User: Which surface of the target does this minibinder cover? The target is an HDIG domain-containing protein from the Asgard group.

Target sequence: MPSREEAIKLLQEVGLNQNIINHTVAVADKALEIAKNLKNNGVTVDINIVEIGALLHDIGRSKVHGWHHSIEGGNIIREYGFSEKIARIAETHILGGFSKKDCEILALPVNRYLPETIEEKIVCYADKLTKGTIYITVEERFGLWIDEYGNTPILKNARKRVKKIEKEIQKLLKFKKKT

Starting binder sequence: SGRLLRAARAYANLGILLMDQGRLKEAGPVIQKAVDVMRKPLRRGTMSPEMKEVRDALNKKMEENFDFS

In silico complex, binder last:
Amino acid sequence: MPSREEAIKLLQEVGLNQNIINHTVAVADKALEIAKNLKNNGVTVDINIVEIGALLHDIGRSKVHGWHHSIEGGNIIREYGFSEKIARIAETHILGGFSKKDCEILALPVNRYLPETIEEKIVCYADKLTKGTIYITVEERFGLWIDEYGNTPILKNARKRVKKIEKEIQKLLKFKKKT
Amino acid sequence: SGRLLRAARAYANLGILLMDQGRLKEAGPVIQKAVDVMRKPLRRGTMSPEMKEVRDALNKKMEENFDFS
């Protein structure tokens, strides 16, 4: 498990653009806020996996752009010998994740890249709450994408999946009893 | 069937043309129609090599034009 400083150093070493590094730090800070609040409400959350997963989630952009960067990020994380839990966070973060059917349509390596663990969902959600280094709502995130790209099937599916993740997390933040 | 392939090509080619012109918002509905045509062969595992070429070309162009970082 790398430290925060080691993770940032790795992003620099692989040549990731500084604007992208700053973005991953902002996502990590938002993800940590959510994860700590969930943990305070009694939800089992691995804070270290969330932080490092968020910092490394865009590492694949050192190699490729577009929606392949999430899968390439998982590959890079595994090549460095980091845990599968961290690699999965990177692989599942883009949009609202990709099903096997999405991968077939998009000509991606066929696998299930949907956020499943609470850590994966937190990072996917935090990423949608962060434009560059500025925090926004899920509604604003998809509004900007739809205004720029149109309401494509990819964006429709992504919005539906992210809204479901948001509802799940918000329910856990509101209704979990403290001891 | 050749009818599905012709429809997929027509919608995909129009979507690619719109994307090449930077008209991304107009491309969205056309791309949706291409995806809808290809959904049944994909679900059934019956997508021909020619249909796969249409899907791959469309997706390459979409990846070049949409940035969801």

Model: It covers a mostly helical surface formed by the target's W67 and H68, the stretch around I105 and L106, and the region from W145 to L155. Aromatic and aliphatic side chains lie there among exposed backbone groups, facing the binder's second and third helices and its tail. All structures and binding outcomes here are computed, and none has been checked by experiment.

User: How do R39F and R55K together change binding to the target?

Model: They are predicted to boost it. In the binder's second helix, R39 has no lasting contact, whereas F39 rests against target I105. In the third, R55 only grazes the target, while K55 hydrogen bonds to the backbone of target E104. Elsewhere, binder K25 gains a salt bridge with target D147, binder L42 leaves target E104 and I105, and binder N59 loses its bond to the backbone of target L106. Either the hydrophobic contact or the new polar ones could help, so neither substitution gets sole credit. Both carry forward.

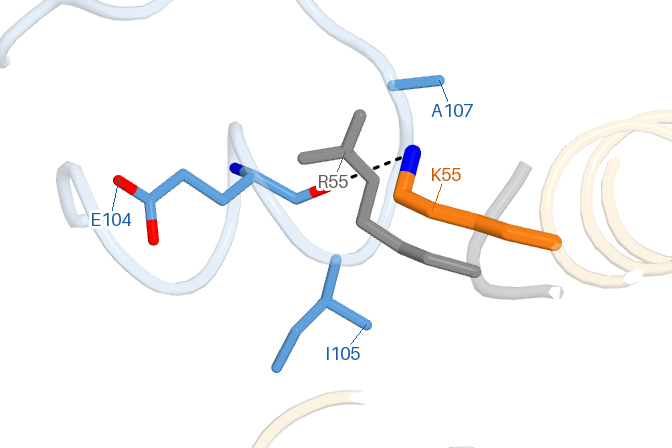
R55K is shown near target E104, I105 and A107, with the old side chain gray, the new one orange and target residues blue. Throughout, dashed lines are the polar contacts of just the one model drawn; the text follows the consensus of the predictions, so the two can differ.

User: Would the K25T mutant be preferred over the running best?

Model: No, the running best is predicted to bind better. K25, in the second helix, lies against target D147, pairs with its charge, and shares a backbone hydrogen bond with target E148. The mutant cannot be placed reliably, but a short, branched threonine may lack the reach for this edge of the site. K25 stays.

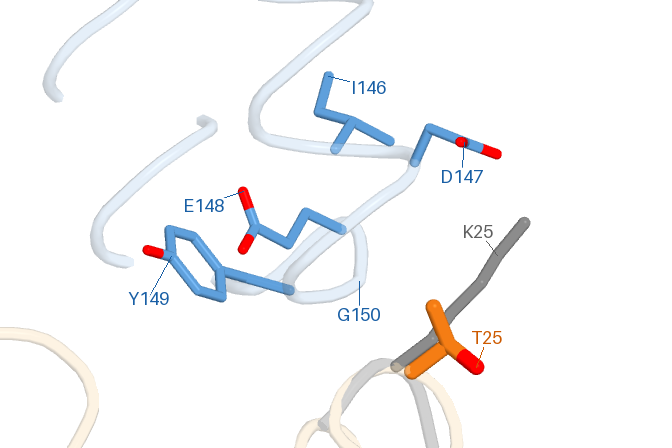
K25T is laid onto the earlier design's pose, beside target residues I146 to G150.

User: Does the N65R mutant bind less well than the running best?

Model: Yes, far less well in the prediction. N65, in the third helix, only brushes target Y149, and the mutant has no dependable binding position. Arginine may be too bulky here, though so light a contact doesn't explain so large a loss. N65 is kept.

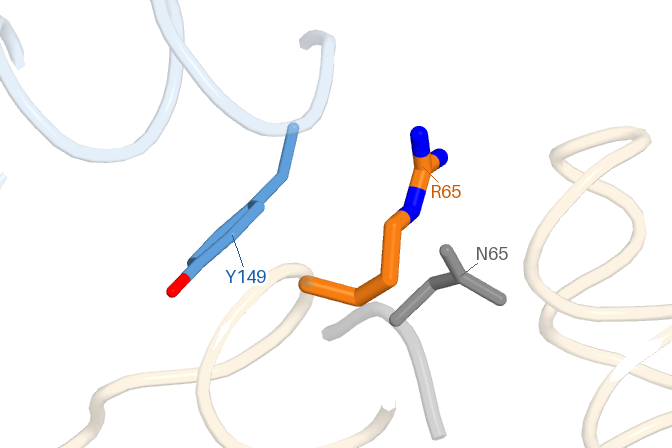
N65R is shown beside target Y149.

User: Do Q32P and F66M make this a better binder?

Model: No, a worse one, as modelled. Q32 in the second helix sits against target P153, and F66 in the tail against target Y149. The mutant's contacts are uncertain. Proline could distort the helix, and methionine gives up an aromatic ring beside the tyrosine, but their effects can't be separated. Both are dropped.

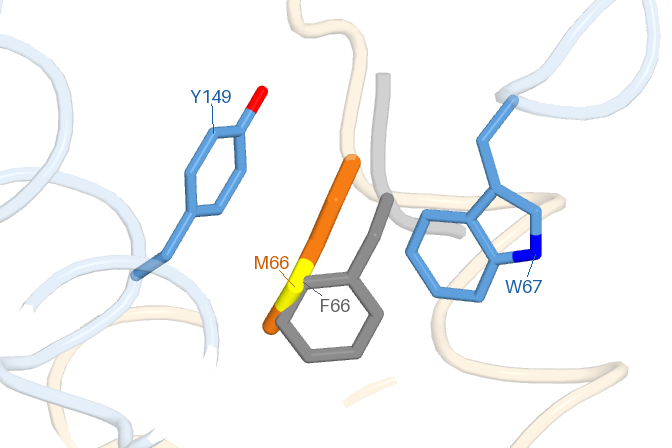
F66M is shown with target W67 and Y149.

User: Is binding preserved in the N59D mutant?

Model: No, predicted binding is greatly reduced. N59, in the third helix, hydrogen bonds to the backbone of target I105 and touches target A107. No trustworthy arrangement emerges with aspartate. Asparagine's amide can donate a hydrogen bond to a backbone carbonyl, whereas a charged aspartate cannot, which may account for the loss. N59 remains.

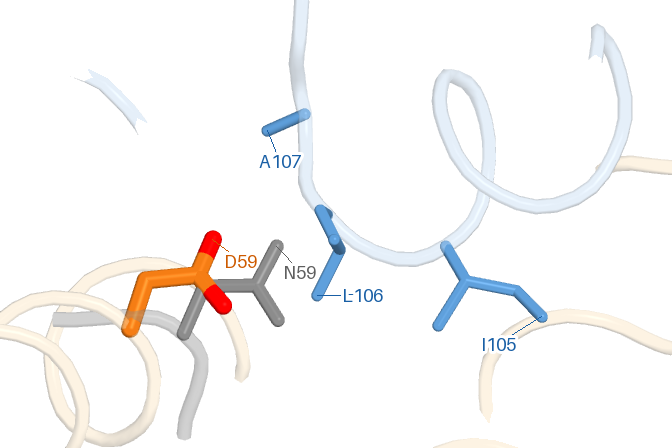
N59D is shown with target I105, L106 and A107.

User: What's the verdict on L24I?

Model: Unfavourable, with much weaker binding expected. L24, in the second helix, leans on target Y149, and where the mutant would sit is unclear. Isoleucine is just as large and similarly hydrophobic but branches nearer the backbone, so shape probably matters here. L24 stays.

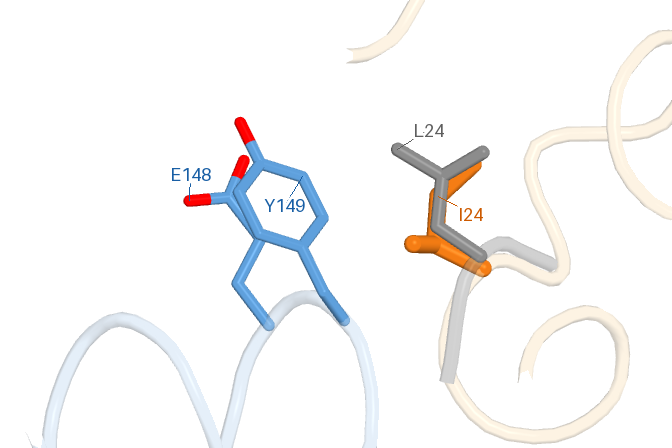
L24I is laid onto the earlier design's pose, near target E148 and Y149.

User: How does F68L change binding?

Model: It sharply erodes predicted binding. F68, in the tail, nestles among target W67, L95, W145, Y149 and L155. The leucine mutant has no reliably modelled position. A smaller side chain without a flat ring plausibly underfills this aromatic-rich pocket. F68 is retained.

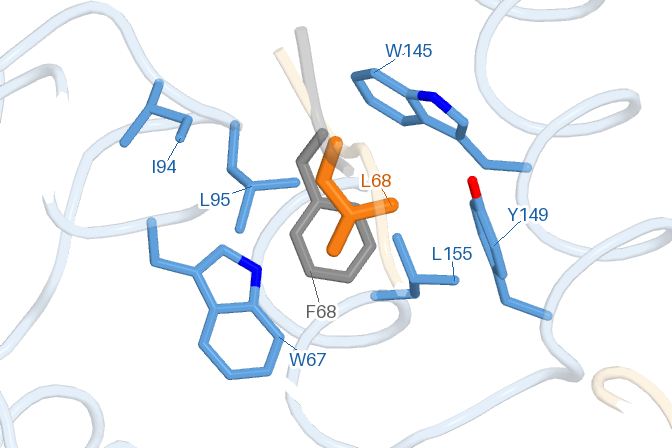
F68L is shown among target W67, I94, L95, W145, Y149 and L155.

User: Would G28S be preferred over the running best for engaging the target?

Model: Yes, it is predicted to bind far better. G28, in the second helix, scarcely meets target Y149 and T152, while S28 hydrogen bonds to the backbone of that tyrosine. Binder K25 now lies against target G150, giving up its salt bridge with target D147 and its backbone bond with target E148. A small hydroxyl seems well suited to this close approach, and serine may also steady the helix relative to glycine. S28 joins the running best.

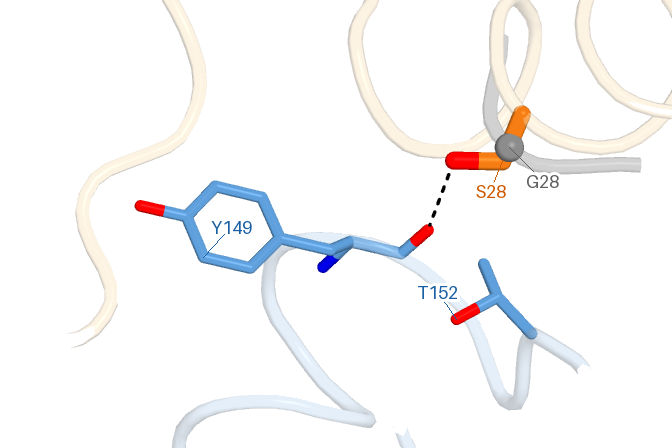
G28S is shown with target Y149 and T152.

User: Does the E63Q mutant bind less well than the running best?

Model: Yes, its computed binding is much weaker. E63, in the third helix, hydrogen bonds to the backbone of target W67 and H68 and to that histidine's side chain. Q63 still lies against target G66, W67 and H68, but trades those bonds for a bond to the backbone of target H65. The site appears to favor a carboxylate, whose oxygens can both accept hydrogen bonds. E63 stays.

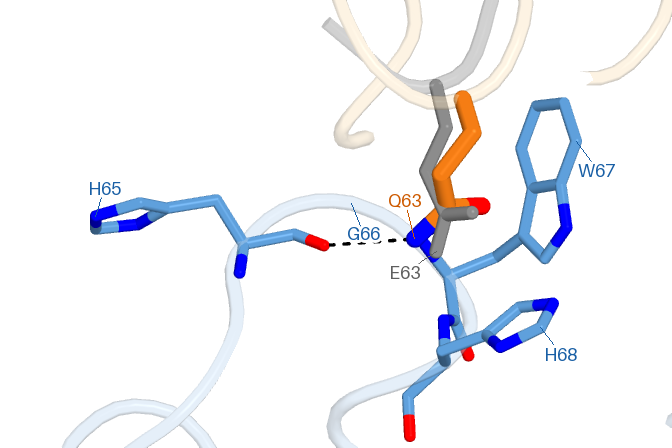
E63Q is shown with target H65, G66, W67 and H68.

User: Does M62W make this a better binder?

Model: Yes, the prediction is that it does. M62, in the third helix, touches only target W67. Tryptophan keeps that contact and also reaches target I105, L106 and I154. Its broad ring system likely helps by bridging hydrophobic patches that methionine cannot span. W62 is carried forward.

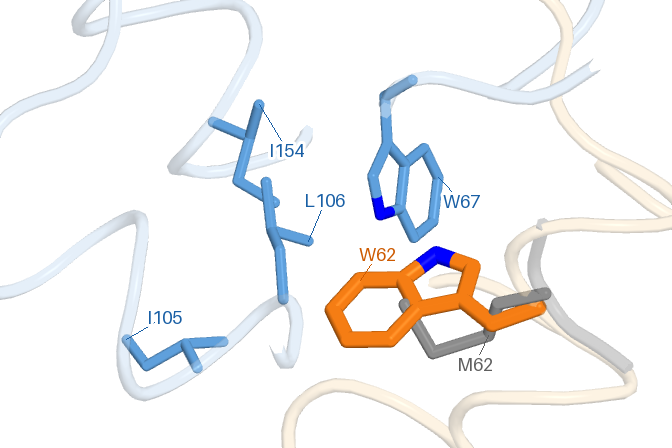
M62W is shown with target W67, I105, L106 and I154.

User: Is binding preserved in the L17A mutant?

Model: Yes, it is essentially preserved in the model. Position 17 is in the binder's first helix, and neither leucine nor alanine there makes a consistent contact with the target, which fits the lack of effect. The running best keeps L17.

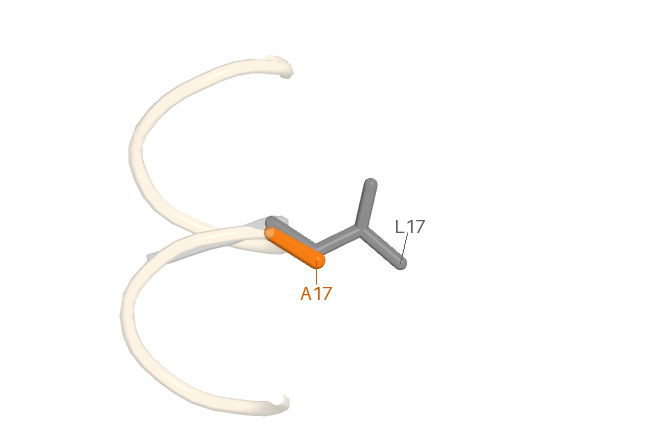
L17A is shown, with no target residue close enough to draw.

User: What's the verdict on K25S with W62Y?

Model: Unfavourable, with far weaker predicted binding. Binder K25 contacts target Y149 and G150, but serine keeps only Y149. At binder position 62, tyrosine holds on to target W67 and L106 while losing I105 and I154. In the tail, F68 loses target W145, although D67 gains a salt bridge with target R61. The smaller side chains probably leave the interface less well packed, but neither can be blamed alone. K25 and W62 stay.

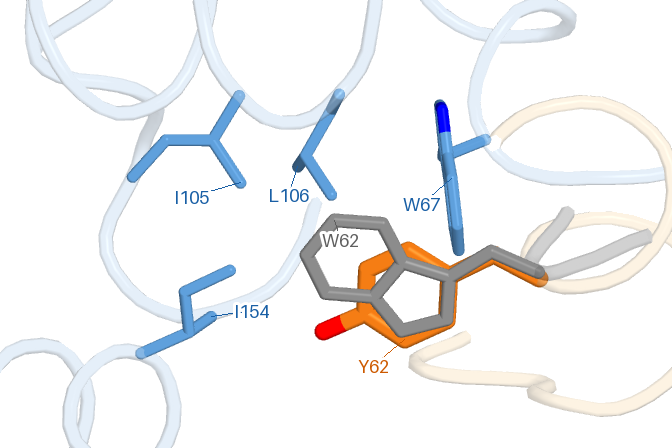
W62Y is shown with target W67, I105, L106 and I154.

User: Briefly, how do N13D and R43H change binding?

Model: They leave predicted binding about as it is. Binder position 13 is in the first helix and position 43 in a loop, and neither engages the target steadily before or after. The charge changes presumably lie too far from the interface to matter. Neither is adopted.

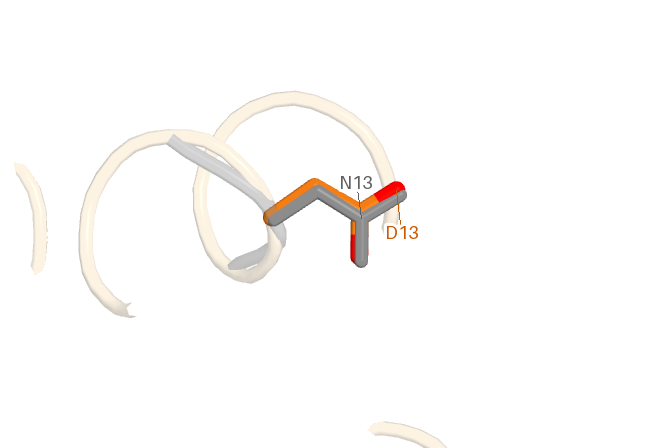
N13D is shown, with no target residue near enough to appear.

User: Would the R44K mutant be preferred over the running best?

Model: No, neither is expected to bind better. This substitution keeps a positive charge in a binder loop, where neither side chain holds a contact with the target. R44 remains.

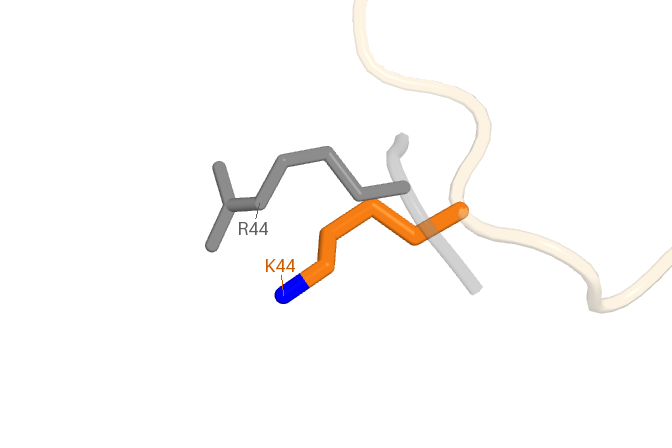
R44K is shown, with no target residue within drawing range.

User: Does the V35L mutant bind less well than the running best?

Model: No, about as well, by prediction. Valine and leucine at this second-helix position both rest on target I105, though in the mutant binder W62 loses touch with target I154. Either aliphatic side chain seems adequate, and V35 stays.

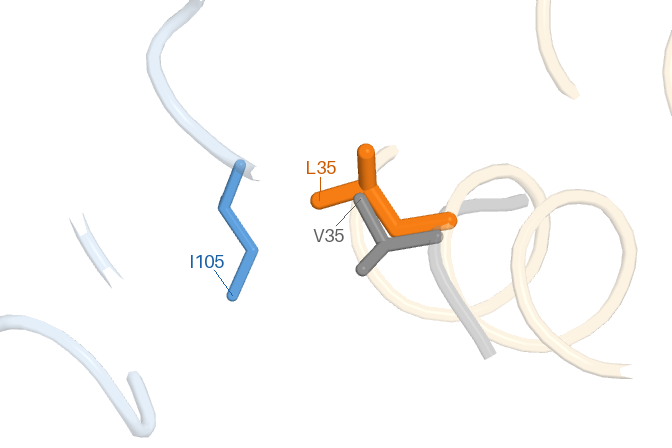
V35L is shown beside target I105.

User: Which design is best overall, and what does this target want from a binder?

Model: The best carries G28S, R39F, R55K and M62W. It is predicted to bind far better than the starting design, and its interface is modelled with confidence.

Final binder sequence: SGRLLRAARAYANLGILLMDQGRLKEASPVIQKAVDVMFKPLRRGTMSPEMKEVKDALNKKWEENFDFS

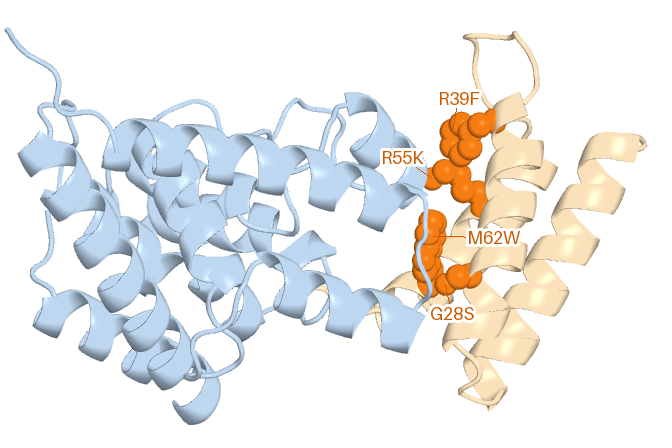
The whole final complex is shown with the target pale blue, the binder pale orange and side chains that differ from the start as orange spheres.

The predictions favor large aromatic side chains on the target's hydrophobic patches: binder F68 in the pocket lined by target W67, L95, W145, Y149 and L155, and binder W62 spanning target W67, I105, L106 and I154. Around them, binder L24 and F66 cover target Y149, binder K25 reaches target Y149 and G150, and binder Q32 meets target P153. Target I105 takes valine or leucine at binder position 35, alongside binder F39.

They also favor polar side chains matched to the target's exposed backbone: serine at binder position 28 for target Y149, asparagine at 59 for target I105, and glutamate at 63 for target W67 and H68. Binder K55 bonds similarly to target E104, though its predicted benefit is seen only together with F39.

They disfavor even conservative-looking substitutions where shape or hydrogen bonding appears precise, namely L24I, F68L, N59D and E63Q. Also to be avoided are K25T, N65R, Q32P with F66M, and K25S with W62Y. The substitutions tried away from the interface, at binder positions 13, 17, 43 and 44, make little difference to predicted binding.